The target was a CYTH domain-containing protein.

Target sequence: MKIRIKGNSVRFRLTQSEVKRLSETGSVQEITEFGTHIFQYRVQLMKGIQNLQAAYIQNGITLSIPETDGKNWFLTETVGFEHEMPLPEGKNLHLLLEKDFACLDNTSEDQSDNYPNPKLQC

Starting minibinder sequence: SILQRIMAAAERLMALTEGETAMFFRFALSRLEDVEDSEERGGPAAERRRIYAMISGVLRSQRPKMVRVMSAEARGHFARFLALFDQAIAQ

Here is the predicted structure of the unmutated complex.
């Protein structure tokens, strides 16, 4: 799982098994350790919402996706979801959740669980 | 710059499309942020070319489905958009 934070913008990228685990268990998470402290970032299904939403809770960032969108996402060709979540004083938090596709290059990152690049697999 | 031209073209295509089709252009913009970050940190040009190639590959794999629901105007912009990736990869 990858997270990118840049100002009022939060982006999550999930691998194939992570998207499947989200559908099957309702959540998927990852931890970054800082010795005595941890940072958690997680994606969860949530009932009763119409759009992505995020909260700073449980020592990290939780992104909630509508259950109607996330429950079967791993079975679809849908690449991702987006929402501009309203903040106080007319500000917004930009939220993006997407499938993590492999690049064509040699990288130090393990991409074996990334979504395959269609140009390479056909 | 080729990056700025590609980003502007993606935003135009988002405005000319809707639903799942528009999300493919949002996906492209998200991955172009990786190209922008690579430029800002002075990363190798080959790294950026690989990102362009990945975006182009995903879009081309979905092109038959996407064009079925596009207007003639949007299809014209989409063809030119894909051609910009070819230019970026060739550099």
């Amino acid at each position: 799982m990858k997270i990118r934070i840049k100002g009022n913008s939060v982006r999550f990228r999930l691998t194939q098994s992570e998207v499947k685990r989200l559908s099957e268990t309702g959540s998927v998470q990852e931890i970054t350790e800082f010795g005595t402290h941890i940072f958690q970032y997680r994606v969860q299904l949530m009932k009763g919402i119409q759009n992505l939403q995020a909260a700073y809770i449980q020592n990290g960032i939780t992104l909630s996706i509508p259950e109607t969108d996330g429950k079967n996402w791993f079975l679809t060709e849908t690449v991702g979801f987006e929402h501009e979540m309203p903040l106080p004083e007319g500000k917004n938090l930009h939220l993006l959740l997407e499938k993590d596709f492999a690049c064509l290059d040699n990288t130090s990152e393990d991409q074996s669980d990334n979504y395959p690049n269609p140009k390479l697999q056909c | 710059s080729i990056l700025q031209r590609i980003m502007a073209a993606a935003e135009r295509l988002m405005a000319l499309t809707e639903g799942e089709t528009a999300m493919f252009f949002r996906f492209a913009l998200s991955r172009l942020e990786d190209v922008e970050d690579s430029e800002e940190r002075g990363g190798p040009a080959a790294e950026r070319r690989r990102i362009y190639a990945m975006i182009s590959g995903v879009l081309r794999s979905q092109r038959p489905k996407m064009v079925r629901v596009m207007s003639a105007e949007a299809r014209g912009h989409f063809a030119r958009f894909l051609a910009l990736f070819d230019q970026a990869i060739a550099q």

Every structure and effect described here comes from computer prediction, not from measurement.

## Mutant 1: Glu36Leu

The starting binder served as the first template. Glu36Leu replaced a glutamate on its helix 2 that only grazed target Lys6. The variant showed essentially unchanged predicted binding and was not kept. Leu36 made no steady contact, suggesting a peripheral position. Elsewhere, target Glu77 traded a salt bridge with binder Lys65 for a hydrogen bond with binder Gln62.

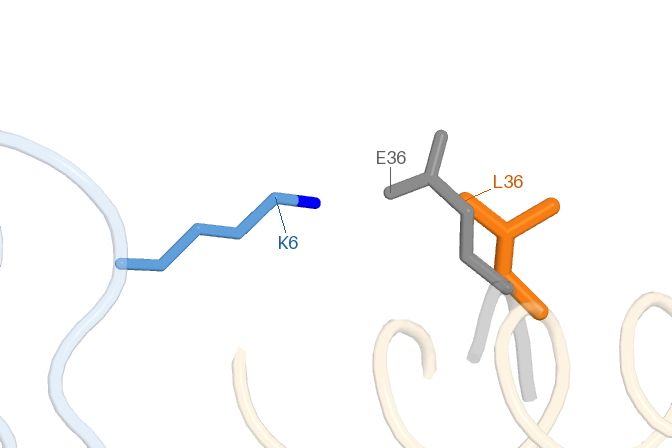
Glu36Leu is shown near target Lys6, with the old side chain gray, the new one orange and target residues blue. Dashes in these pictures mark polar contacts in a single prediction; the description keeps to bonds found in a majority of the models.

## Mutant 2: Arg26Lys/Ser30Lys

Arg26Lys/Ser30Lys placed two lysines on helix 2. Arg26 had rested against target Leu96 and formed a salt bridge with Glu82, while Ser30 had hydrogen-bonded to target Arg11 and Glu98. Compared with the template, this binder showed a large loss of predicted affinity. It could not be placed reliably on the target. A lysine may have been too long and too positive beside target Arg11, but neither mutation was tested alone.

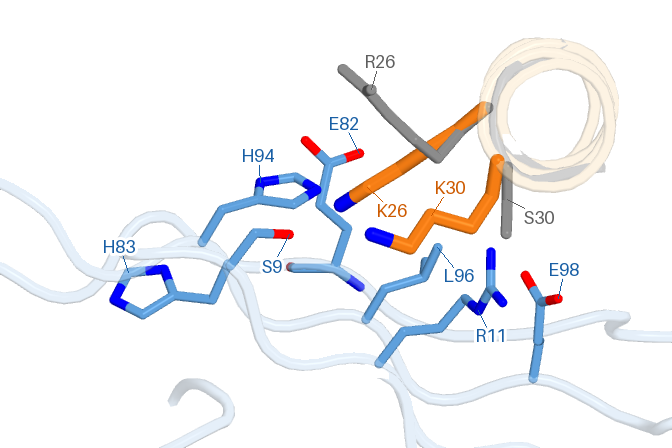
Arg26Lys/Ser30Lys is overlaid on the template's pose, near target Arg11, Glu82, Leu96 and Glu98.

## Mutant 3: Glu36Ala

Glu36Ala trimmed the binder glutamate that brushed target Lys6 down to a methyl side chain. The predicted binding call was no appreciable change, and the template stayed. Like leucine, alanine found no lasting partner, so the charge here probably contributed little.

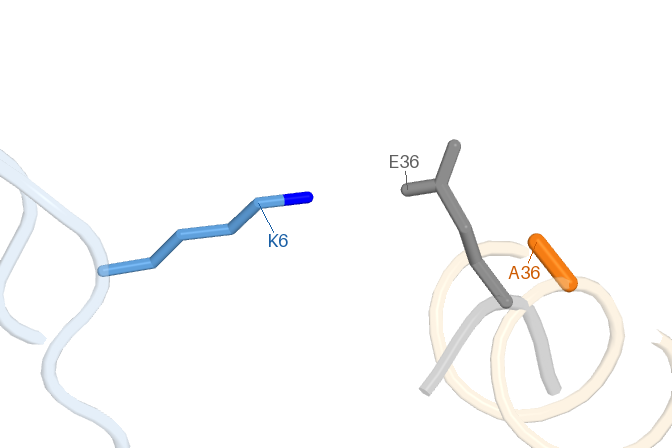
Glu36Ala is shown beside target Lys6.

## Mutant 4: Glu20Ala/Phe27Tyr

Glu20Ala/Phe27Tyr altered two helix 2 residues: Glu20, which hydrogen-bonded to target Thr78, and Phe27, which lay against target Val79 and Phe101. Next to the template, the variant was predicted to bind far worse. No dependable bound arrangement emerged. Burying a tyrosine hydroxyl in a nonpolar patch can be costly, although that effect could not be separated from the removal of Glu20.

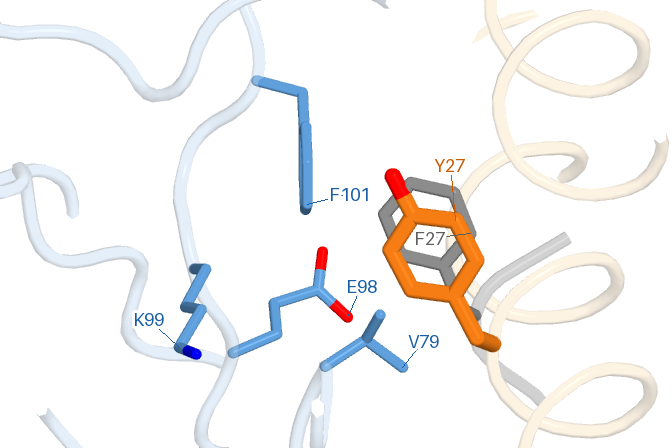
Phe27Tyr is shown among target Val79, Glu98, Lys99 and Phe101.

## Mutant 5: Arg26Tyr/Asp34Asn

Arg26Tyr/Asp34Asn removed two charges from helix 2. Arg26 had paired with target Glu82, and Asp34 with target Arg11 and Arg13. The variant showed sharply reduced predicted binding. Its position on the target was too uncertain to assign contacts, but giving up salt bridges at two separate sites was a plausible cause.

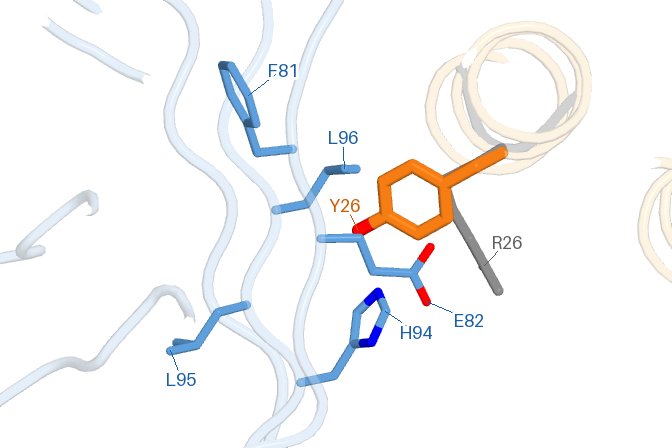
Arg26Tyr is overlaid on the template's pose, near target Phe81, Glu82, His94 and Leu96.

## Mutant 6: Glu20His

Glu20His exchanged the binder's hydrogen-bond partner for target Thr78 for another polar residue. Relative to the template, this binder showed about the same computed affinity and was set aside. His20 only skimmed target Glu77 and Thr78, and binder Met23 swapped a contact with target Phe81 for one with Val79. The glutamate's hydrogen bond thus appeared dispensable, at least with histidine in its place.

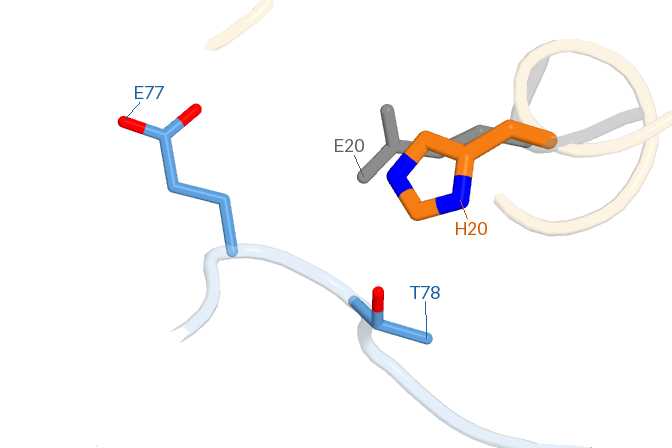
Glu20His is shown with target Glu77 and Thr78.

## Mutant 7: Arg26Glu

Arg26Glu reversed the charge of the binder residue that leaned on target Leu96 and paired with Glu82. The predicted binding call was a loss. The complex was not modelled with confidence, but the mutation probably turned an attraction to target Glu82 into a repulsion between two acids.

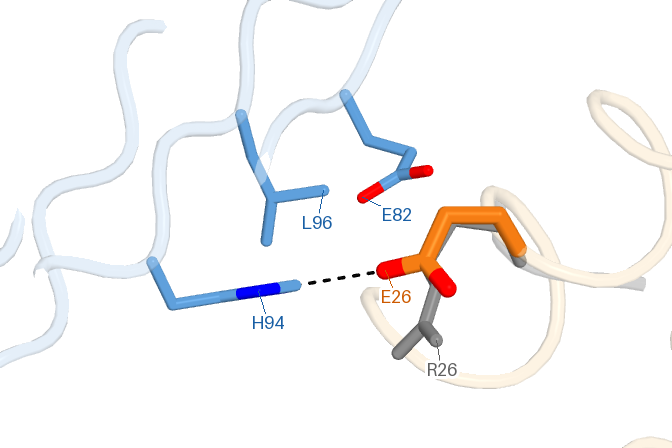
Arg26Glu is shown with target Glu82, His94 and Leu96.

## Mutant 8: Asp34Ser/Asp37Leu

Asp34Ser/Asp37Leu replaced two acids a turn apart on helix 2. Asp34 had formed salt bridges with target Arg11 and Arg13, and Asp37 with target Arg4. Beside the template, the variant was expected to bind much worse. It had no well-defined binding position. The arginines on these target strands likely needed acidic partners, though the share due to each mutation was unknown.

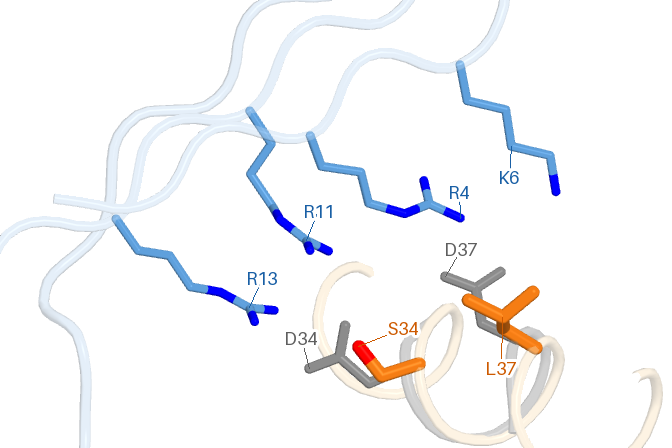
Asp34Ser/Asp37Leu is overlaid on the template's pose, near target Arg4, Lys6, Arg11 and Arg13.

## Mutant 9: Ala22Arg

Ala22Arg put a long, positive side chain on helix 2, where alanine had made no consistent contact with the target. The variant showed improved predicted binding and became the template. Arg22 formed a salt bridge with target Glu82, joining binder Arg26 one turn away, and binder Arg31 gained a hydrogen bond to the backbone of target Lys99. The gain probably came from reaching an acid that alanine could not engage.

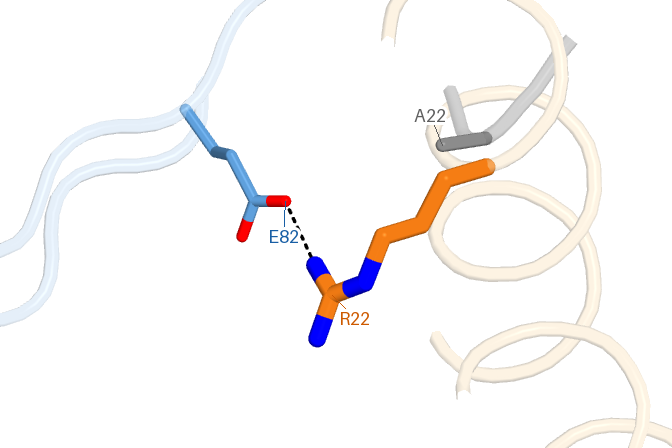
Ala22Arg is shown beside target Glu82.

## Mutant 10: Arg50Gly

Arg50Gly removed a helix 3 side chain that had paired with target Asp105 in the starting design but had no stable partner in the Ala22Arg template. Compared with that template, this binder showed no real change in predicted affinity and was not adopted. Gly50 lightly touched target Cys103. Binder Ser61 gained contact with target Pro118, while binder Arg31 lost its links to target Glu98 and Lys99. Arg50 seemed to add little.

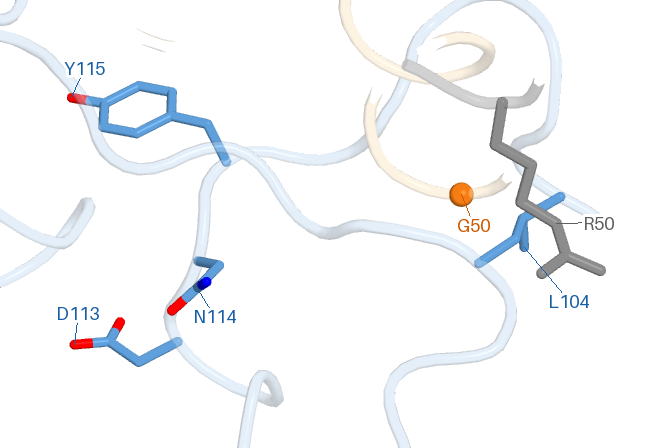
Arg50Gly is shown with target Leu104, Asp113, Asn114 and Tyr115.

## Mutant 11: Ser30Val/Val58Met

Ser30Val/Val58Met changed both contacting helices. Ser30 on helix 2 had hydrogen-bonded to target Arg11, Arg13 and Glu98, and Val58 on helix 3 had sat against target Phe101. The predicted binding call was a large loss, with no trustworthy model of the complex. Valine lacks serine's hydroxyl, and methionine may have crowded target Phe101. Both mutants that replaced Ser30 fared badly, hinting at a need for a small polar residue, but each carried a second mutation.

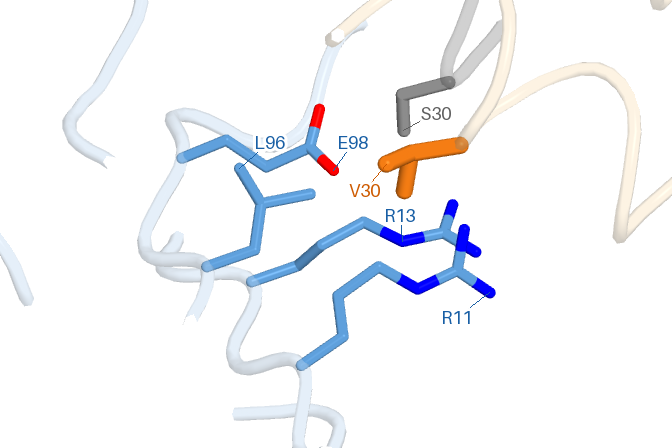
Ser30Val is shown among target Arg11, Arg13, Leu96 and Glu98.

## Mutant 12: Arg26Tyr

Arg26Tyr, this time alone, replaced one of the two binder arginines paired with target Glu82. Next to the template, the variant was predicted to bind worse. Tyr26 still lay against Glu82 but could not form a salt bridge; the binder also shifted, and its Arg22 lost its own bridge. Together with Arg26Glu, this suggested that the position needed positive charge and that bulk was no substitute.

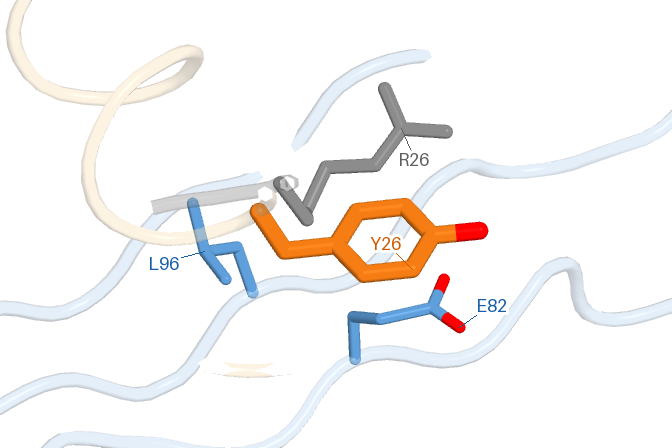
Arg26Tyr is shown with target Glu82 and Leu96.

## Mutant 13: Glu20Leu

Glu20Leu put a hydrophobic side chain where the binder had hydrogen-bonded to target Thr78. The variant showed reduced binding in the prediction. Leu20 rested on Thr78 without the hydrogen bond, and binder Arg31 lost its links to target Glu98 and Lys99. Similar losses had been tolerated in Glu20His and Arg50Gly, so neither alone explained the result. This site may simply have preferred a polar residue.

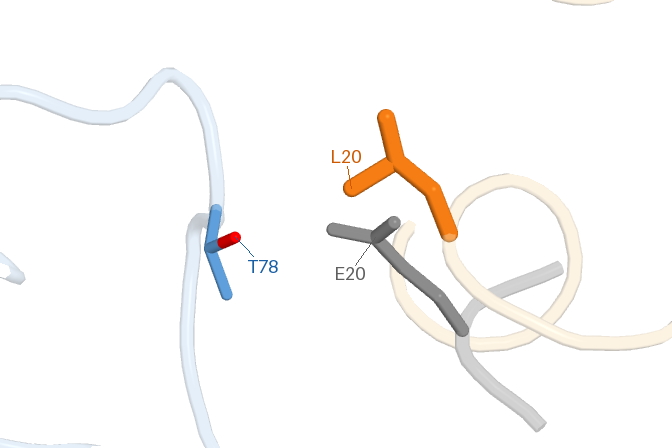
Glu20Leu is shown beside target Thr78.

## Mutant 14: Arg31His/Arg50Gly

Arg31His/Arg50Gly replaced two binder arginines. Arg31 on helix 2 had bonded to target Glu98 and the Lys99 backbone, but also pressed against the like-charged target Arg13. Arg50 had no steady partner. Relative to the template, this binder showed a gain in predicted affinity, and both mutations were carried forward.

The binder shifted, and His31 both packed against and hydrogen-bonded to target Arg13, although binder Glu33 lost its salt bridge to target Arg11. Gly50 only grazed target Cys103 and Asp105. Because Arg50Gly alone had changed little, the mostly uncharged histidine likely helped by relieving repulsion, though a joint effect remained possible.

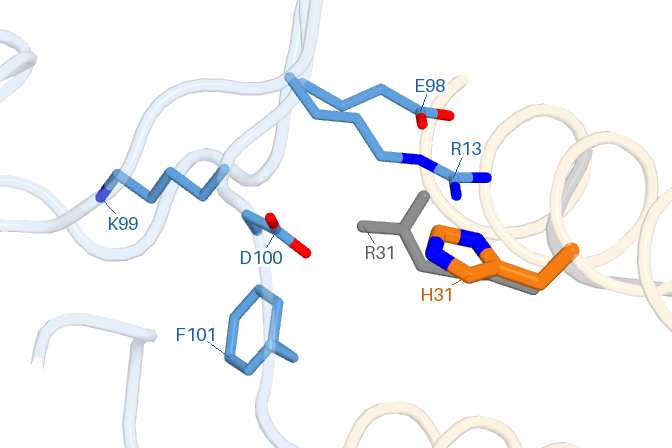
Arg31His is shown with target Arg13, Glu98, Lys99, Asp100 and Phe101.

## Mutant 15: Ala46Lys

Ala46Lys lengthened a helix 3 residue that just reached target Asp105. The computed binding call was little or no change, so alanine stayed. Lys46 lay against Asp105 without forming a salt bridge, and touching this target loop apparently offered little.

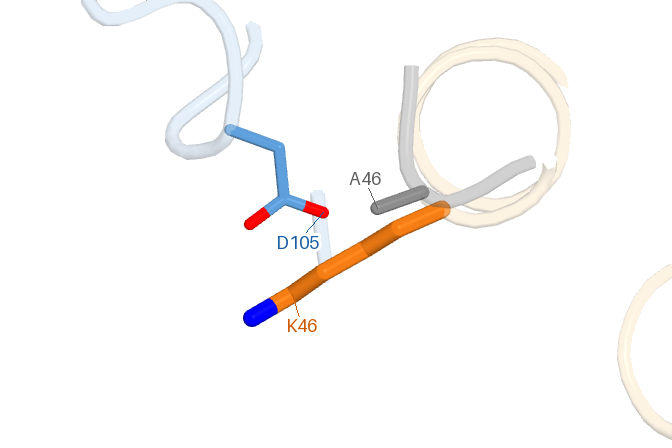
Ala46Lys is shown beside target Asp105.

## Mutant 16: Phe27Glu

Phe27Glu substituted an acid for the helix 2 ring that covered target Val79 and Phe101. Beside the template, the variant was predicted to bind far worse. Glu27 still touched Val79 but sat close to the negative target Glu98, and target Phe101 lost its contacts with binder positions 27, 54 and 58. Charge repulsion and a disrupted hydrophobic cluster were the likely causes.

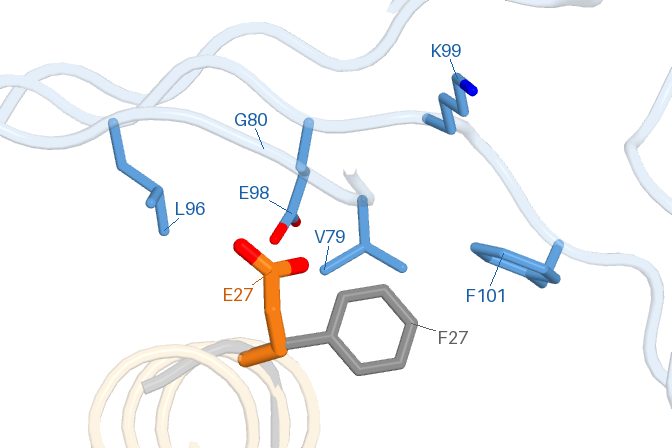
Phe27Glu is shown among target Val79, Leu96, Glu98 and Phe101.

## Mutant 17: Phe24Asn

Phe24Asn replaced another helix 2 ring, which rested on target Val79, with a small polar side chain. The variant showed greatly improved predicted binding and became the template. Asn24 hardly reached Val79, but binder Glu20 gained packing against target Thr78, and binder Met23 against target Leu96. Binder Gln62 now hydrogen-bonded to the backbone of target Glu77. The bulky ring may have kept other residues from settling against the target, since asparagine's own contact did not explain the gain.

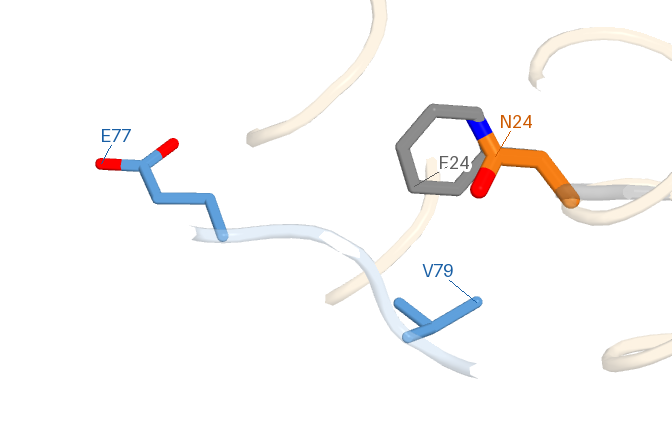
Phe24Asn is shown with target Glu77 and Val79.

## Mutant 18: Gly57Met

Gly57Met added a side chain on helix 3, where glycine had skimmed target Asn117, Pro118 and Lys119. Compared with the template, this binder showed about the same predicted affinity and was not retained. Met57 lay along Asn117 and Lys119, polar loop residues that probably offered little reward for hydrophobic contact.

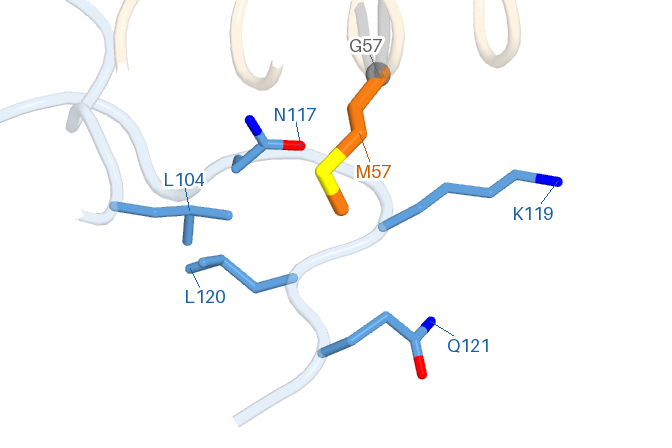
Gly57Met is shown with target Leu104, Asn117, Lys119, Leu120 and Gln121.

## The resulting design

The best design was mutant 17, which carried Ala22Arg/Phe24Asn/Arg31His/Arg50Gly. Its interface was modelled with confidence, and it was predicted to bind far better than the starting binder.

Final sequence: SILQRIMAAAERLMALTEGETRMNFRFALSHLEDVEDSEERGGPAAERRGIYAMISGVLRSQRPKMVRVMSAEARGHFARFLALFDQAIAQ

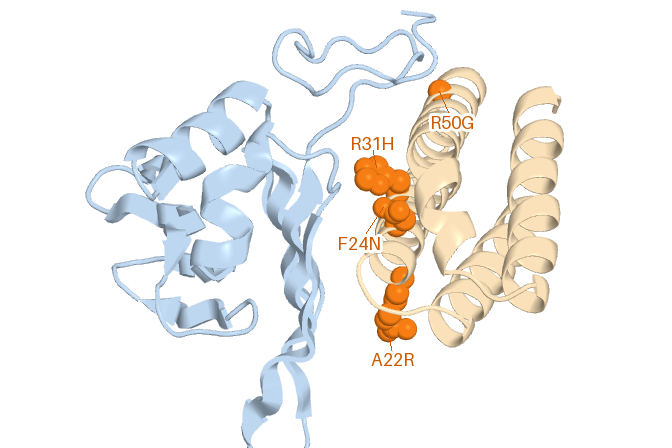
The whole final complex is shown with the target pale blue, the binder pale orange and the side chains that differ from the start as orange spheres.

## What the predictions favored

Binder helix 2 carried most of the interface, and the predictions favored matching its charges to the target's strands: arginines at 22 and 26 for target Glu82, and acids at 33, 34 and 37 for target Arg4, Arg11 and Arg13. Between these groups, they favored a small hydrogen-bonding serine at 30 and histidine over arginine at 31. Positions 30, 31, 34 and 37 were changed only in double mutants, and the case for 33 rested on contacts alone.

The favored hydrophobic contacts came from binder Phe27, Met54 and Val58 around target Phe101, and from binder Met23 across target Gly80 to Glu82 and Leu96. Facing the target loop from Glu77 to Val79, the predictions preferred a polar residue at binder position 20 and a small asparagine over phenylalanine at 24. Binder positions 36, 46, 50 and 57 were largely indifferent to the single mutations tried.

The changes to avoid, by these predictions, were an acid at binder position 27, loss of positive charge at 26, leucine at 20, removal of both aspartates at 34 and 37, and probably a larger residue at 30.